The starting design is a nanobody that sits against a helix and the adjoining loop of its target, the dihydrouridine synthase TIM-barrel protein yjbN from Gammaproteobacteria.

Target sequence, possibly only part of the protein: MKFQNPVKKFKGDLEAKIRESAINAARSRIILSGLKPENLDPEELEIIVREEEDKIRSRIKEKGLFALAAALGLGWWI

Starting design: EVQVVESGGGLVQPGGSLRLSCAASGFGNGFSRSWLAWYRQAPGNQHERVAIISPTGYTGYRDSVKGRFTISRDNAKNTGYLQMNSLKSEDTAVYYCATARPGGFLANRENLYWGQGTQVTVSS

Predicted structure:
């Protein structure tokens, strides 16, 4: 078995953390809107998650990797 | 009061393109807060959803149409669109536009507004 390229592994881990944070943000957004996440079909929920992922990626572009690590690790950025 | 009307269907050869329109009326200012979807139904089959677009413009596609179909919307015109490229014989169906109530979701199918459908026929 070959070691994964370190940059490729880092990017994979980063994308997973972005998605985890986006899922939490999407669920919170739905709940705060007075709706239940289970009332959305999976495709609608996925789209809301993608919106939240893009917000996180925009924050990375604006503030760099340091702000991303804080947002994903602390959760309070959600 | 709310009406949804599809247009732009027709007969086209495989590989061809069509652009469907979904004109909404009766929403007042609510169209921009409504999810929009395109469904299709071939004879003897159930409706299948081919594309959705959120009020803010995020999209989703059925795997069989990804890369070939593009859903869009013009909220100023209360109109949705489906650009269909690289059409195949299996795309032959009646295409329906469906909209959710403002603030509602597509998952609640009983509350969707449906158009009458527009026929798309892809024939070699």
């Amino acid at each position: 078995m070959k070691f994964q390229n370190p940059v490729k592994k880092f990017k994979g881990d980063l994308e997973a953390k972005i998605r985890e944070s986006a899922i939490n943000a999407a669920r919170s957004r739905i709940i705060l809107s007075g709706l239940k996440p289970e009332n959305l079909d999976p495709e609608e929920l996925e789209i809301i998650v993608r919106e939240e992922e893009d917000k996180i990626r925009s924050r990375i572009k604006e503030k760099g990797l340091f702000a991303l690590a804080a947002a994903l690790g602390l959760g309070w950025w959600i | 009061e709310v009406q949804v009307v599809e247009s732009g269907g027709g007969l086209v050869q495989p590989g061809g393109s069509l652009r469907l329109s979904c004109a909404a009326s009766g929403f007042g200012n609510g169209f921009s807060r409504s999810w929009l979807a395109w469904y299709r139904q071939a004879p003897g089959n159930q409706h299948e959803r081919v594309a959705i677009i959120s009020p803010t413009g995020y999209t989703g596609y059925r795997d069989s149409v990804k890369g070939r179909f593009t859903i869009s919307r013009d909220n100023a015109k209360n109109t949705g669109y489906l650009q269909m490229n690289s059409l195949k014989s299996e795309d032959t169906a009646v295409y329906y536009c469906a909209t959710a109530r403002p603030g509602g979701f597509l998952a609640n199918r009983e509350n969707l507004y449906w158009g009458q459908g527009t026929q798309v026929t892809v024939s070699s």

Numbering runs sequentially along each chain, without an antibody scheme. All structures and outcomes here are computed predictions, untested by experiment.

The binder's Trp35 (CDR1), Ile52 and Tyr58 (both CDR2) gather around target Ile47. In CDR3, Phe105 lies against target Leu35, Leu40, Glu44 and Ile48, while the next two residues hydrogen-bond to Glu44 through their backbone. Framework Arg49 forms salt bridges with target Asp41 and Glu43.

## Variant 1

Q: What do the binder substitutions Y58W and F105W do together?

A: The variant scores below the starting design. Tyr58 hydrogen-bonds to target Asp54 and Phe105 covers a mostly nonpolar patch, but with two tryptophans the binder cannot be placed reliably. The larger rings may fit poorly at either site.

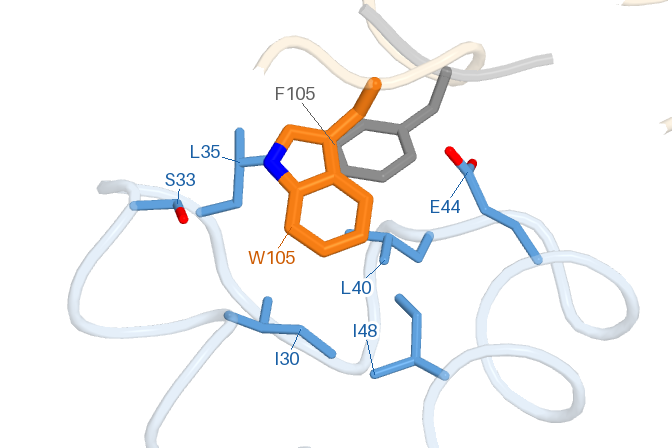
F105W near target Leu35, Leu40 and Ile48, with the old side chain gray, the new one orange and target residues blue. The close-ups each come from a single predicted structure, whose polar contacts are dashed; some don't hold up in repeat predictions, and the text doesn't count them.

## Variant 2

Q: How does the design fare with T56S and A107S?

A: It scores above the start, and both substitutions are carried forward. Ser56 keeps threonine's hydrogen bond to target Glu51. Ser107 retains alanine's contacts and adds hydrogen bonds to target Glu44 and the backbone of Asp41. Its new hydroxyl plausibly helps, though neither substitution is tested alone.

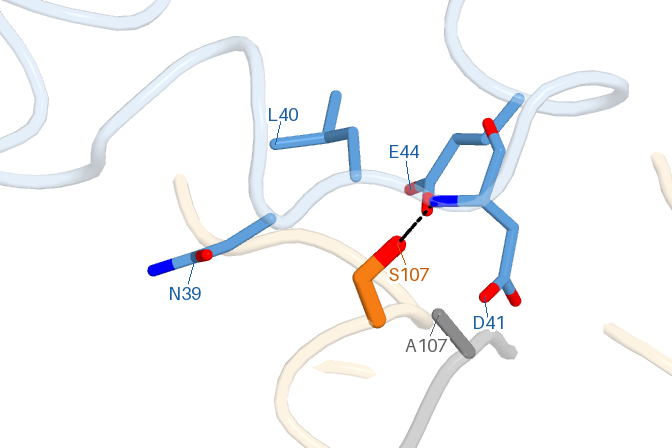
A107S beside target Leu40, Asp41 and Glu44.

## Variant 3

Q: What is the effect of F105K?

A: It is predicted to destabilize the complex relative to the best design so far. Phe105 touches target Ile30, Leu35, Leu40, Glu44 and Ile48, whereas lysine yields no dependable arrangement. A charge probably suits these largely hydrophobic surroundings poorly.

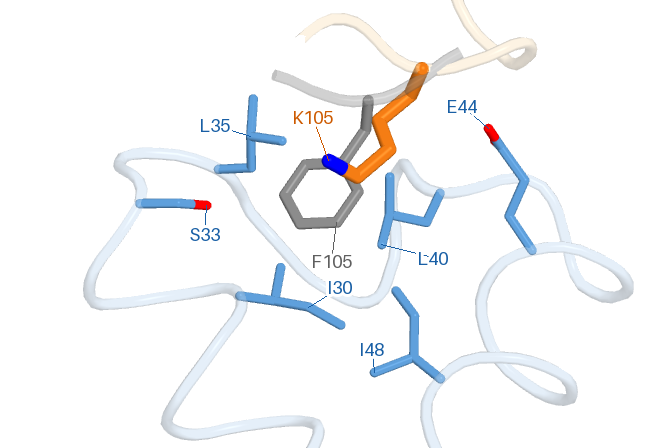
F105K among target Ile30, Leu35, Leu40 and Ile48.

## Variant 4

Q: What follows from Y61F?

A: It is predicted to be tolerated, scoring about level, and is not kept. Either residue hydrogen-bonds to target Glu43 through its backbone, which may explain why the hydroxyl is dispensable. Elsewhere, binder Phe105 loses contact with target Leu40.

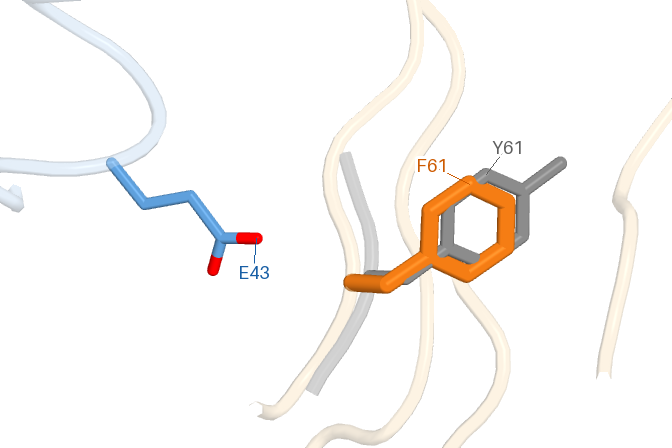
Y61F next to target Glu43.

## Variant 5

Q: What happens with I52R and G60W?

A: The pair is predicted to be severely damaging. Ile52 rests against target Glu43 and Ile47, which Gly60 only grazes, and the variant has no reliable placement. Burying a charge or crowding the helix could be responsible.

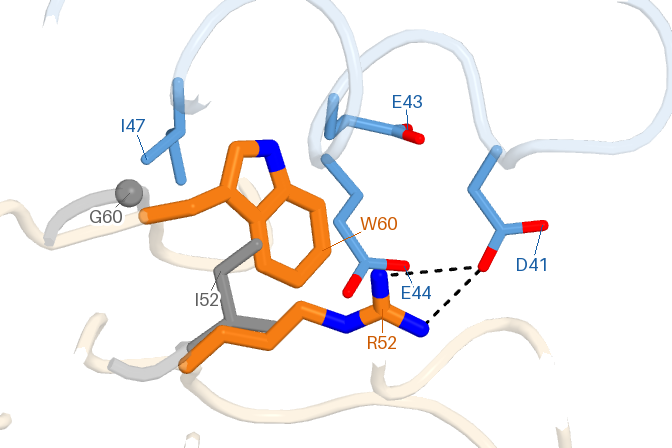
I52R and G60W with target Glu43 and Ile47.

## Variant 6

Q: How do Y58N and S107Y fare?

A: Together they score below the best design so far. They replace a ring lying along the target helix and a small hydroxyl bonded to target Asp41 and Glu44. The resulting geometry is too uncertain to show which change matters.

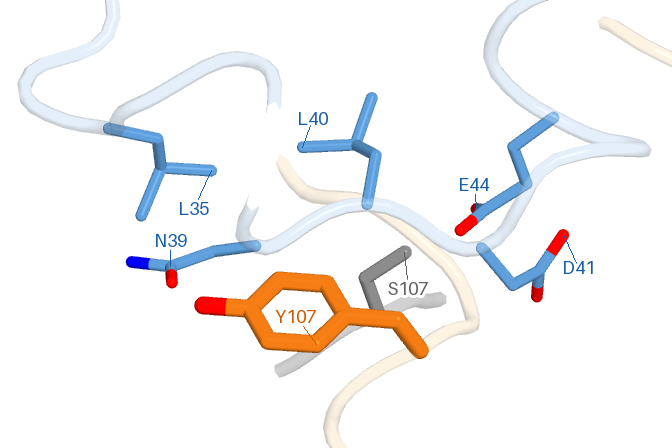
S107Y near target Leu40, Asp41 and Glu44.

## Variant 7

Q: What does G60N do?

A: It is predicted to stabilize the complex and is carried forward. Asn60 packs against target Glu43 and Ile47, which glycine hardly reaches. A modest side chain seems to fill spare room, outweighing the loss of binder Tyr61's backbone hydrogen bond to target Glu43.

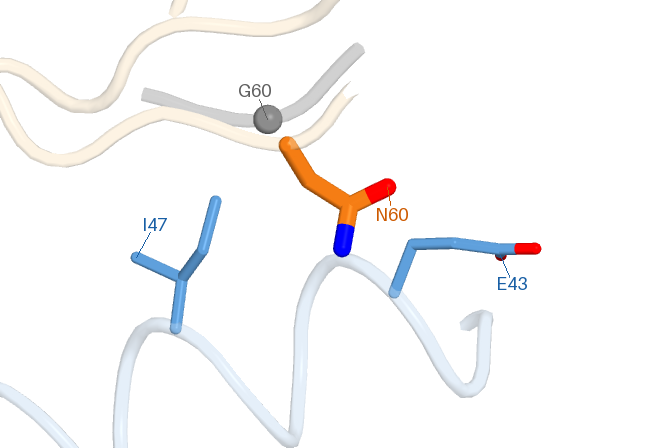
G60N beside target Glu43 and Ile47.

## Variant 8

Q: What comes of combining N60K with S107Y?

A: The combination is predicted to be damaging. Lys60 still contacts target Glu43 and Ile47. Tyr107 reaches target Leu35 and keeps the backbone bond to Glu44, but lacks serine's side-chain hydrogen bonds to Asp41 and Glu44. That loss may matter, although the lysine could also contribute.

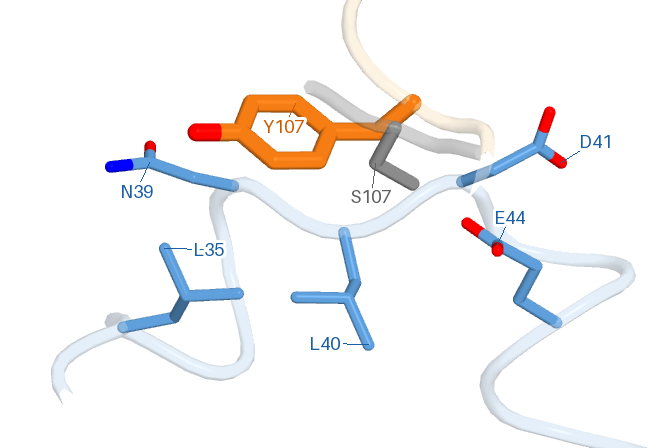
S107Y with target Leu35, Leu40, Asp41 and Glu44.

## Variant 9

Q: How does the design respond to Y58A and F105L?

A: It scores below the best design so far. Ala58 touches only target Ile47, giving up Arg50, Glu51 and Asp54, while Leu105 trades target Leu40 for Ile30 and Ser33. Binder Asn60 gains hydrogen bonds and Arg49 gains packing, apparently too little to compensate.

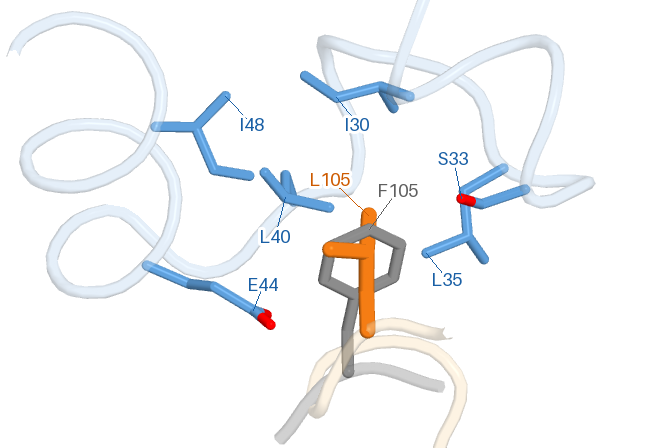
F105L among target Ile30, Ser33, Leu35 and Leu40.

## Variant 10

Q: What happens with F105T and L106I?

A: The pair is predicted to be advantageous, and both are kept. Thr105 gives up much of the ring's packing but still touches target Leu35 and adds a hydrogen bond to Glu44. Ile106 preserves leucine's contacts with target Glu44, and binder Ser107 gains packing and another hydrogen bond with target Asp41. These polar gains may outweigh the lost hydrophobic contact.

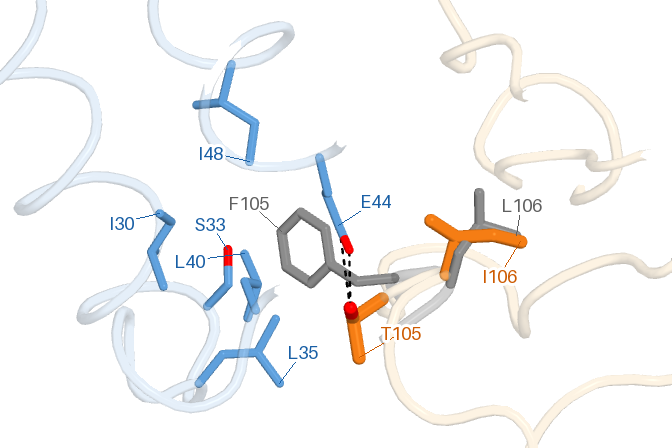
F105T and L106I near target Leu35, Leu40 and Glu44.

## Variant 11

Q: What do I52Y and T59L do?

A: They are predicted to destabilize the complex greatly, leaving no credible placement. Thr59 bonds to target Arg50 through its backbone, as leucine could in principle. Tyrosine may be too bulky where Ile52 meets target Glu43 and Ile47, but the two effects are not separated.

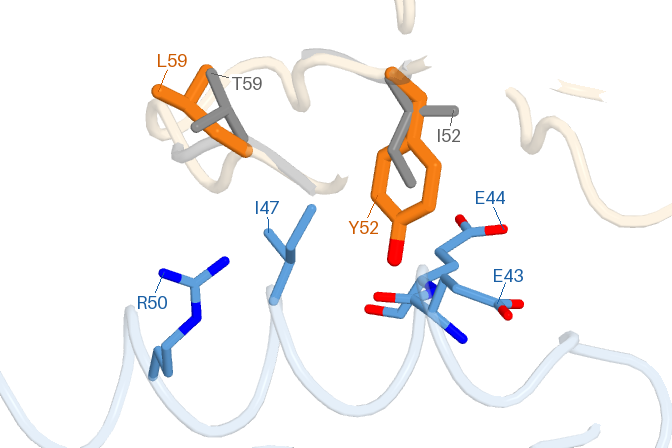
I52Y and T59L laid onto the earlier design's pose, with target Glu43, Ile47 and Arg50.

## Variant 12

Q: How do S56T and Y58K fare?

A: This variant scores far below the best design so far. The binder shifts, Lys58 only brushes target Ile47 and Arg50, and Thr56 lacks serine's bond to target Glu51. Binder Ser107 also loses a hydrogen bond to target Asp41. Since Thr56 makes its bond in the starting design, lysine is the likelier cause.

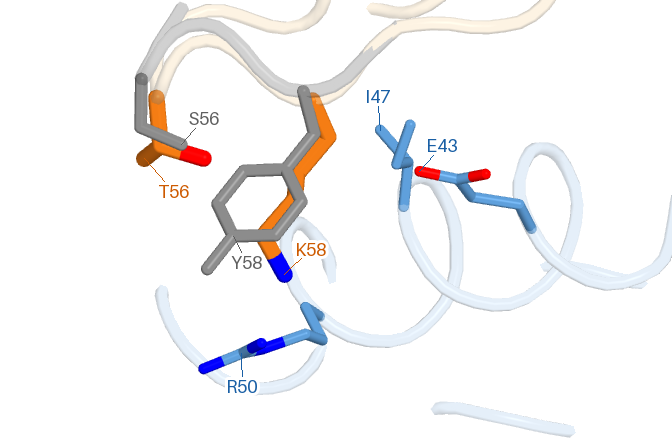
Y58K and S56T near target Glu43, Ile47 and Arg50, with the old binder laid onto the new pose.

## Variant 13

Q: What is the effect of W35R with S107F?

A: It is predicted to be highly damaging, and the binder's position becomes uncertain. Trp35 covers target Glu44, Ile47 and Ile48, a surface arginine may match poorly. Phenylalanine has no hydroxyl to reproduce Ser107's side-chain bonds to target Asp41 and Glu44. Either loss could be responsible.

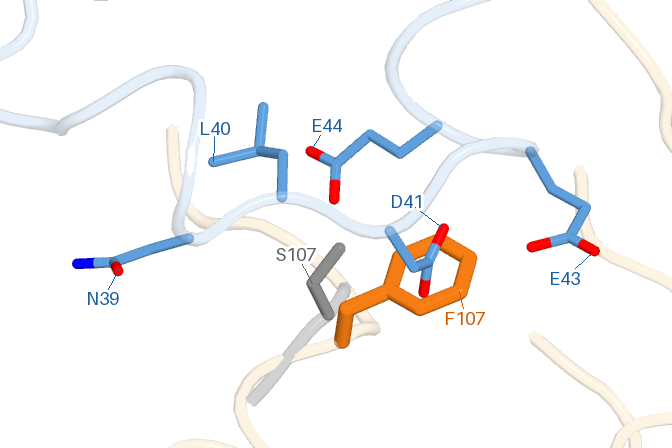
S107F laid onto the earlier design's pose, beside target Leu40, Asp41 and Glu44.

## Variant 14

Q: What follows from Y58K and S107M?

A: A large destabilization of the complex is predicted. No trustworthy arrangement emerges, so the new contacts are unknown. Removing Tyr58's ring from the target helix and Ser107's hydroxyl from beside target Asp41 plausibly weakens both ends of the interface.

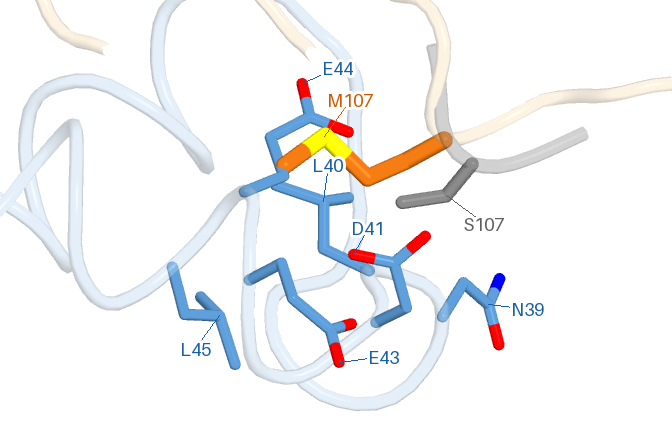
S107M laid onto the earlier design's pose, near target Leu40, Asp41 and Glu44.

## Variant 15

Q: How does the design fare with Y58E and T105H?

A: It scores far below the best design so far and cannot be positioned with confidence. Glu58 might be repelled by target Glu51 and Asp54, both contacted by tyrosine. Histidine may also fail to reproduce Thr105's hydrogen bond to target Glu44.

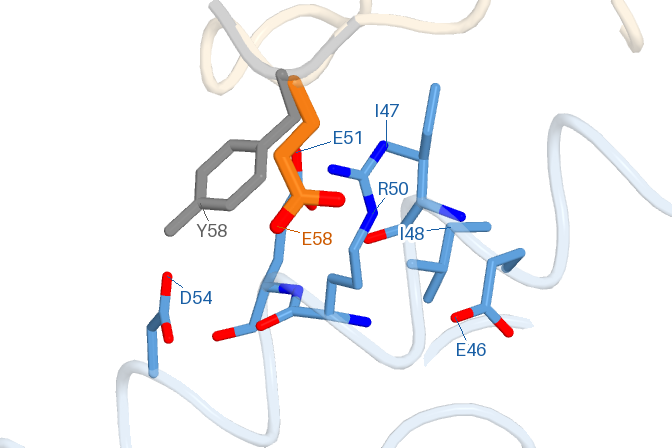
Y58E laid onto the earlier design's pose, with target Ile47, Arg50, Glu51 and Asp54.

## Variant 16

Q: What does Y58R do?

A: It is predicted to be damaging. Arg58 forms a salt bridge with target Asp54 and still contacts Arg50 and Glu51, but loses tyrosine's packing against Ile47 and brings a like charge close to Arg50. Binder Thr59's backbone bond to that arginine also disappears. The salt bridge apparently cannot repay these costs.

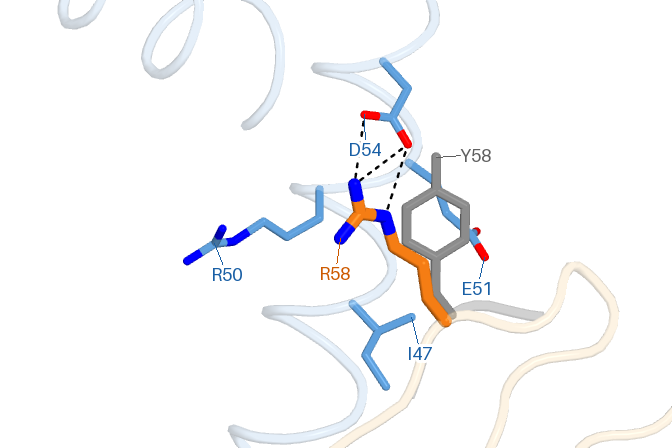
Y58R among target Ile47, Arg50, Glu51 and Asp54.

## What this target wants

The best design overall carries T56S, G60N, F105T, L106I and A107S. It scores far above the start, and its interface is predicted with moderate confidence.

Final design: EVQVVESGGGLVQPGGSLRLSCAASGFGNGFSRSWLAWYRQAPGNQHERVAIISPSGYTNYRDSVKGRFTISRDNAKNTGYLQMNSLKSEDTAVYYCATARPGGTISNRENLYWGQGTQVTVSS

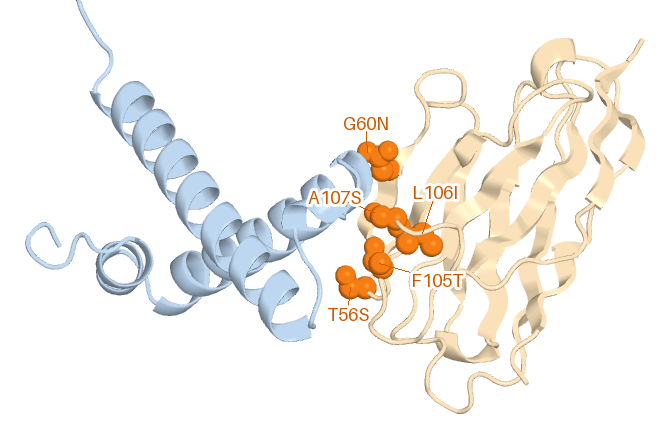
The final complex, with the target pale blue, the binder pale orange and side chains that differ from the start as orange spheres.

The predictions favor a hydrophobic center around target Ile47, built from binder Trp35, Ile52 and Tyr58. Tyrosine suits position 58, probably because it both covers the helix and hydrogen-bonds to target Asp54. Every variant replacing it scores lower, though only arginine is tested alone. At neighboring binder position 60, asparagine is favored over glycine.

Around this center, the predictions favor small hydroxyl side chains facing the target's acids: Ser54 and Ser56 toward target Glu51, Thr105 toward Glu44, and Ser107 toward Asp41 and Glu44. Binder Arg49's salt bridges and the backbone bonds from positions 106 and 107 complete the interface.

The predictions disfavor new charges at binder positions 35, 52, 58 and 105, and bulky replacements at 52, 60 and 107, although most of this evidence comes from paired substitutions. Acidic as this site is, they favor close packing and well-placed neutral hydrogen-bond donors over added lysine or arginine.